# Editing a minibinder against a GFA family protein

The target is a GFA family protein from Myxococcota.

Target sequence: MSMTGSCLCGAVRYEVTQDPVWAHNCHCSRCRKTRGSAFASNLFVAGDGVRFLQGEDQLQSYKPADAERFTHVFCRHCGSTMPWRDERRGMVVVPMGSLDDDPGITPRANIFVESKAPWFMITDDLPQTEGAPGSLRPPPG

Starting binder sequence: DEARAELERELQDLARMARAYGKDPVKRFEISYQIFMLANGFRDVIAEEGLSPAEFIALQERRLFN

All structures and binding changes described here come from computer prediction, and none has been measured in the lab.

## Variant 1: E30->D

What happens when E30->D shortens an acidic side chain in the binder's second helix?

Predicted affinity is higher, and this variant becomes the template for further edits. E30 lies against target P133 and L136 and hydrogen-bonds to the backbone of G134 and S135. D30 keeps those bonds, adds one to the L136 backbone, and trades contact with P133 for G134. The shorter side chain probably holds its carboxylate at a better distance from this loop.

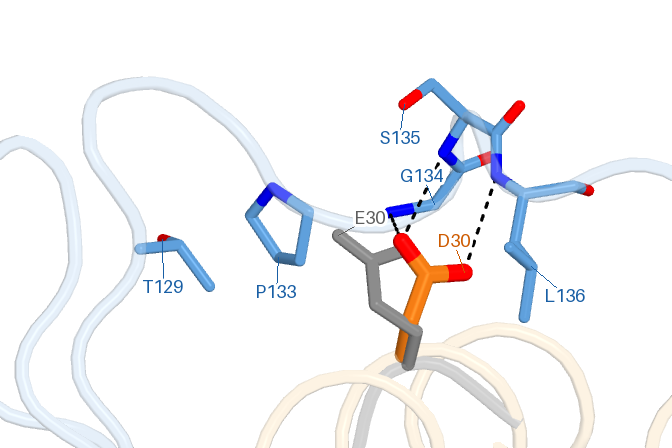
E30->D beside target P133, G134, S135 and L136, with the old side chain gray, the new one orange and target residues blue. These views use one predicted model apiece and draw its polar contacts as dashes; only those that persist from model to model count as bonds in the text.

## Variant 2: D13->S and Y21->F

How does the binder fare when D13->S and Y21->F remove a charge and a hydroxyl from its first helix?

The pair is predicted to be tolerated, with no gain, so the template stays. S13 only grazes target P138, where D13 rests, while F21 keeps the tyrosine's contacts with L136 and P139. Binder R16 loses its hydrogen bond to the P139 backbone, apparently at little cost.

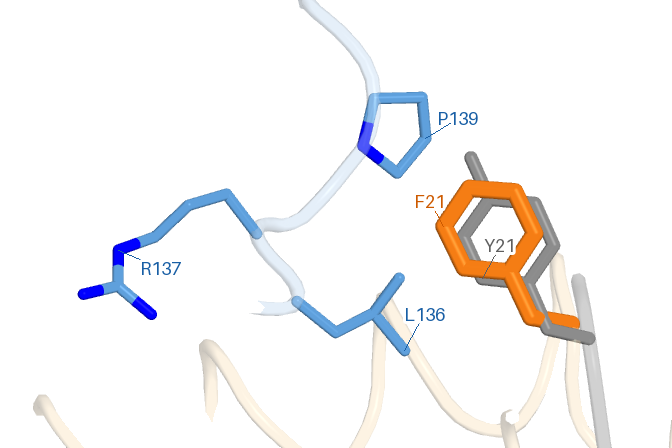
Y21->F with target L136, R137 and P139.

## Variant 3: Y33->F

Does it matter if Y33->F takes the hydroxyl off an aromatic ring in the binder's second helix?

Predicted affinity is about the same, and Y33 is retained. The tyrosine's hydrogen bond to target R89 disappears, but phenylalanine still meets W22, P133 and G134. The ring seems to do most of the work here.

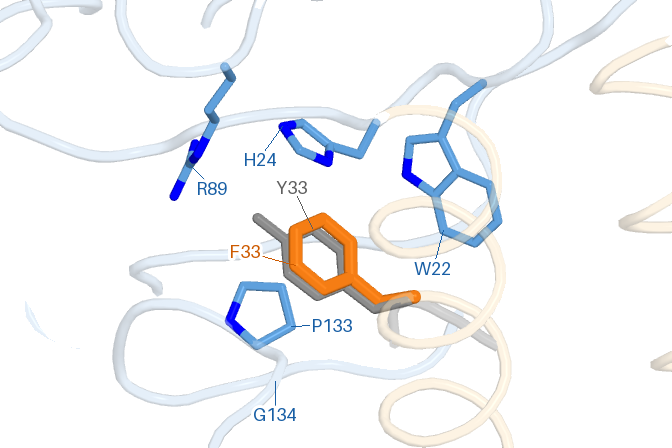
Y33->F among target W22, H24, R89, P133 and G134.

## Variant 4: M17->W

What follows when M17->W puts a large, rigid side chain in the binder's first helix?

The edit is expected to hurt and is dropped. Tryptophan touches target L136, R137 and P138, just as methionine does, but its neighbours suffer: binder R16 loses contact with P138, and A20 and Y21 lose P139. The bulky ring may push the target's proline-rich tail away from the helix.

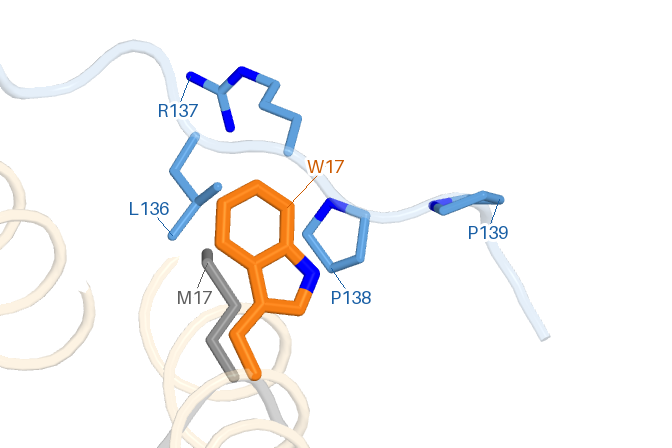
M17->W next to target L136, R137, P138 and P139.

## Variant 5: V26->D

What is the effect of V26->D, which adds a charge near the start of the binder's second helix?

Predicted affinity hardly moves, so the template keeps valine. V26 only brushes target P127, Q128 and T129, whereas D26 forms a hydrogen bond to the Q128 backbone. At this edge of the interface, the bond may do little more than replace one to water.

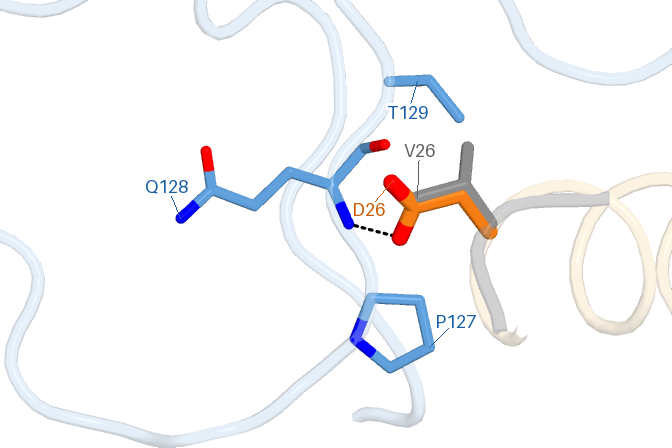
V26->D near target P127, Q128 and T129.

## Variant 6: F29->M

How does F29->M, exchanging a ring for a flexible chain in the binder's second helix, affect the design?

Predicted affinity increases, and the edit joins D30 in the template. F29 touches target W22, R108, A109, I111, P127, T129 and P133. M29 keeps only W22, A109, P127 and P133, but binder V26 now settles against P127 and S32 hydrogen-bonds to R108. A slimmer hydrophobic side chain may let the surrounding helix fit better.

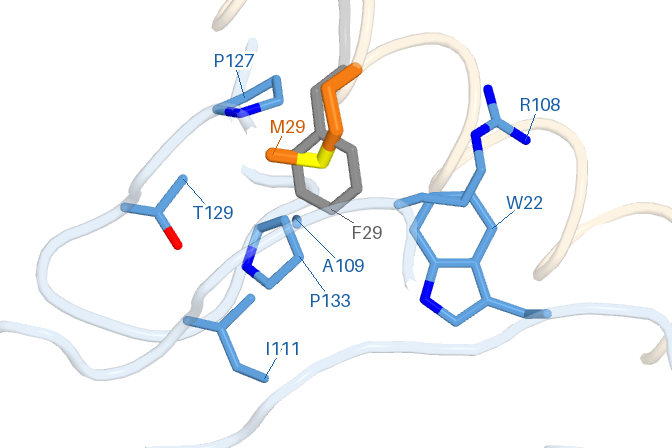
F29->M amid target W22, R108, A109, I111, P127, T129 and P133.

## Variant 7: R16->K

What comes of R16->K, a swap of one positive side chain for another in the binder's first helix?

The swap is predicted to be neutral and is not carried forward. Lysine preserves arginine's contact with target P138 but lacks its hydrogen bond to the P139 backbone. As in variant 2, that bond looks dispensable.

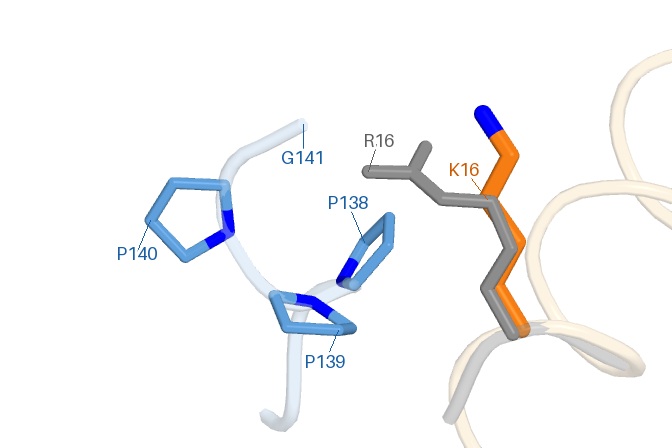
R16->K alongside target P138, P139, P140 and G141.

## Variant 8: D13->V and F36->I

How do D13->V in the binder's first helix and F36->I in its second, both introducing branched side chains, work together?

Predicted affinity is lower, and neither edit is kept. V13 touches target P138 as D13 does. F36 reaches target V21, W22, F44 and M91, but I36 reaches only V21 and W22. Binder S32 also loses contact with W22 and R16 with P138, although Y33 regains its intermittent bond to R89. Isoleucine may be too short for this hydrophobic patch, but the effects of the two edits cannot be separated.

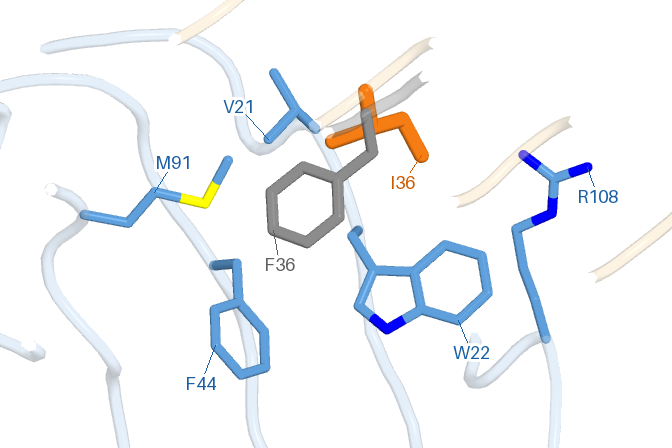
F36->I with target V21, W22, F44, M91 and R108.

## Variant 9: S32->A

What does the loss of a hydroxyl through S32->A mean for the binder's second helix?

It is predicted to be tolerated, leaving the template as it is. Alanine still sits against target W22 but cannot make serine's hydrogen bond to R108. Binder Y33 meanwhile bonds to target R89. Either these changes offset each other or neither bond counts for much.

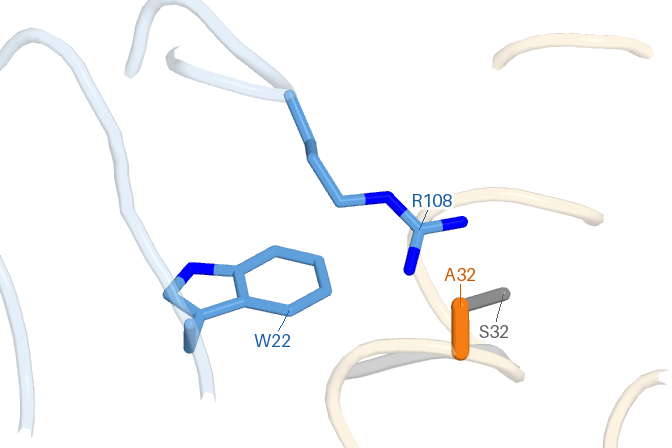
S32->A by target W22 and R108.

## Variant 10: V26->T

What if V26->T puts a polar side chain of similar shape near the start of the binder's second helix?

There is no clear change in predicted affinity, and V26 remains. Valine rests on target P127 in the current template, while threonine only skims P127, Q128 and T129. Together with variant 5, this suggests an undemanding position.

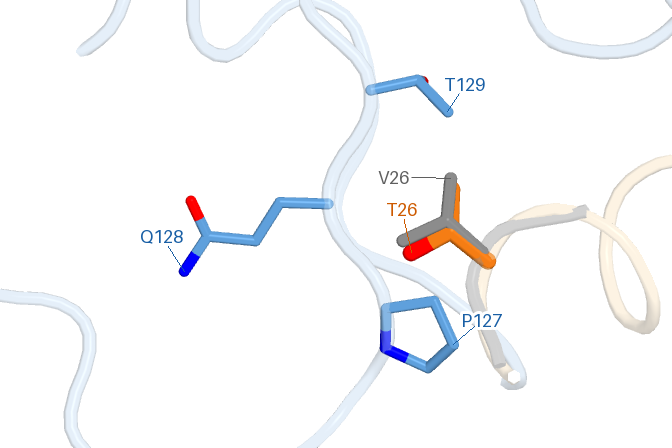
V26->T facing target P127, Q128 and T129.

## Variant 11: D13->E

How does the design respond when D13->E lengthens an acidic side chain in the binder's first helix?

Predicted affinity holds level, so the edit is set aside. Both side chains touch target P138. Binder Y21 gains a hydrogen bond to the R137 backbone while R16 loses its bond to P139, a rearrangement with no evident net benefit.

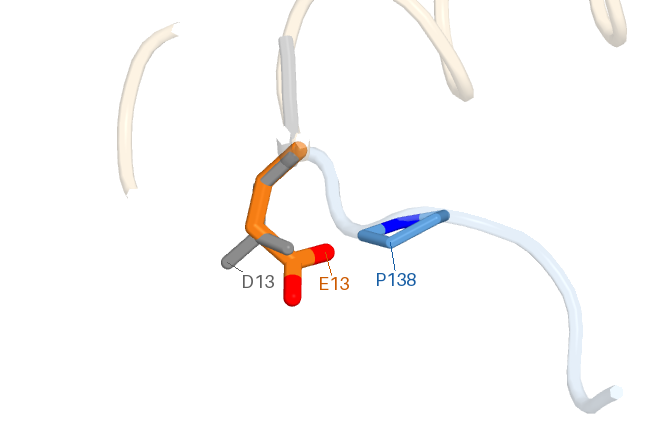
D13->E beside target P138.

## Variant 12: D30->F

What results from D30->F, which replaces a carboxylate with an aromatic ring in the binder's second helix?

The edit is predicted to be severely damaging, and D30 stays. Phenylalanine still touches target G134 and L136, but cannot hydrogen-bond to the backbone of G134, S135 and L136. Farther along, binder D13 and R16 lose contact with P138, and R16 loses its bond to P139. The carboxylate probably anchors the loop and so positions the tail beyond it.

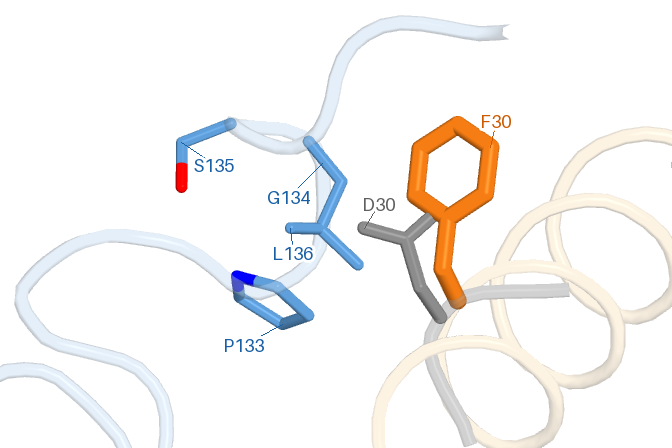
D30->F against target P133, G134, S135 and L136.

## Variant 13: F36->M and L38->A

What do F36->M and L38->A, both in the binder's second helix, do in combination?

Together they are expected to help, and both enter the template. M36 gives up phenylalanine's contact with target F44 but keeps V21, W22 and, unlike I36, M91. Neither L38 nor A38 touches the target consistently. Binder Y33 bonds to target R89, and N40 takes over from R43 in bonding to the G90 backbone. Methionine's flexible reach may suit the patch, though an indirect contribution from A38 cannot be excluded.

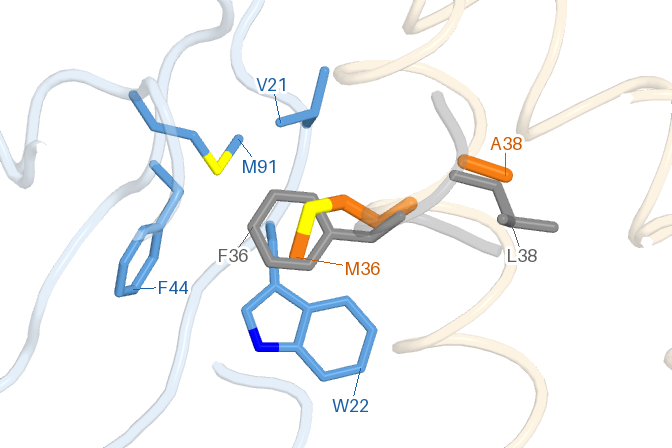
F36->M and L38->A, with target V21, W22, F44 and M91.

## Variant 14: D13->S

What does D13->S do on its own in the binder's first helix?

Predicted affinity is essentially unchanged, and the template keeps D13. Serine makes only faint contact with target P138, compared with aspartate's steadier touch. Neither that contact nor the negative charge appears important.

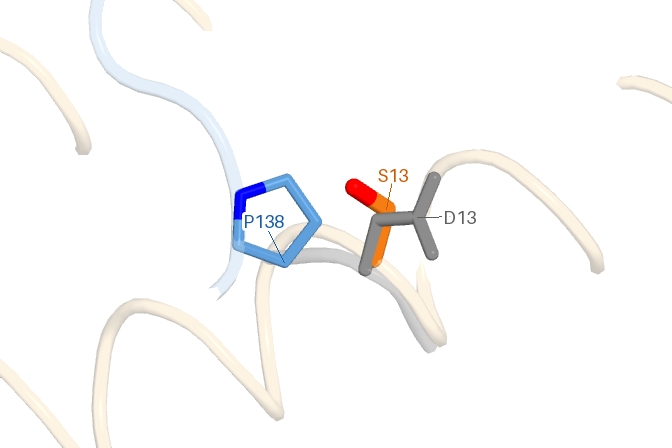
D13->S near target P138.

## Variant 15: Y21->S

How does the binder's first helix respond when Y21->S removes a whole ring?

The edit is predicted to be tolerated but brings no advantage, so Y21 stays. Tyrosine lies against target L136 and P139, whereas serine scarcely reaches L136 and misses P139. The contacts alone do not explain why this loss costs so little.

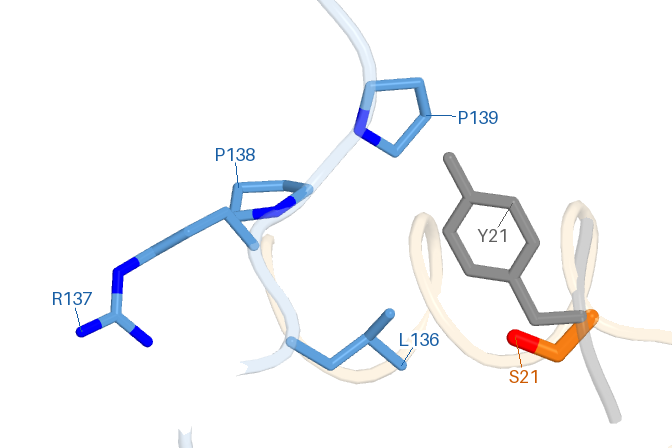
Y21->S with target L136, R137, P138 and P139.

## Variant 16: Y33->F

What does Y33->F do in the binder's second helix now that M29, M36 and A38 are in place?

Again, predicted affinity is about the same and the edit is not adopted. The ring keeps target W22, P133 and G134, while the hydrogen bond to R89 goes, as does binder N40's bond to the G90 backbone. The hydroxyl appears optional in both settings.

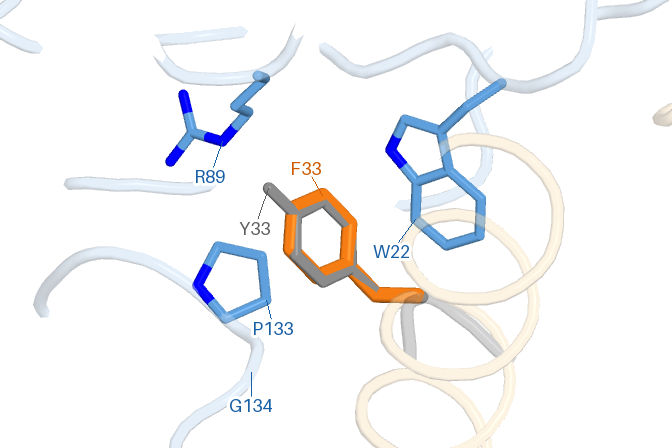
Y33->F among target W22, R89, P133 and G134.

## Variant 17: M29->F

What happens if M29->F restores the original ring to the binder's second helix in this template?

Predicted affinity decreases, so M29 stays. Phenylalanine keeps methionine's contacts and recovers target R108, I111 and T129, but binder V26 loses contact with P127. This mirrors variant 6 and supports the inference that fit matters more here than how many residues a side chain touches.

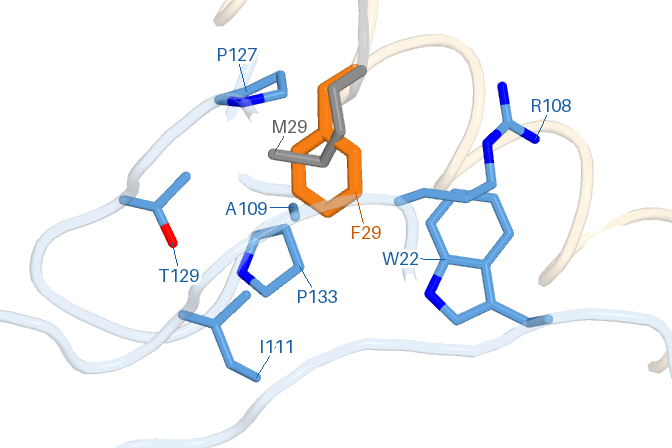
M29->F amid target W22, R108, A109, I111, P127, T129 and P133.

## The resulting design

The best design overall is variant 13, which carries F29->M, E30->D, F36->M and L38->A. Its predicted affinity is far higher than that of the starting binder, and its interface is modelled with confidence.

Final binder sequence: DEARAELERELQDLARMARAYGKDPVKRMDISYQIMMAANGFRDVIAEEGLSPAEFIALQERRLFN

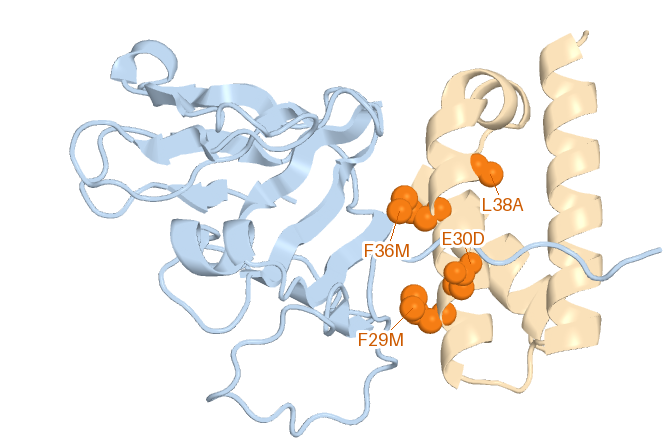
The whole final complex, with the target pale blue, the binder pale orange and side chains that differ from the start as orange spheres.

## What this target wants from a binder

The predictions favor an interface carried by the binder's second helix. Position 30 wants a short carboxylate to hydrogen-bond with the target's G134 to L136 backbone: aspartate is preferred to glutamate, and phenylalanine is strongly disfavored. Position 29 favors flexible methionine over phenylalanine beside target W22, A109, P127 and P133. Methionine also appears to suit position 36, against target V21, W22 and M91, although it is tested only together with A38. Either tyrosine or phenylalanine serves at position 33.

Binder positions 13, 16, 21, 26 and 32 accept most of the edits tried without a predicted gain. Binder Q34 and N40 bond to the target's backbone and E61 forms a salt bridge with target R108, but their importance is untested.

Beyond preserving D30, the predictions argue against bulky tryptophan at binder position 17, where methionine fits along the target's tail, and against pairing isoleucine at 36 with valine at 13.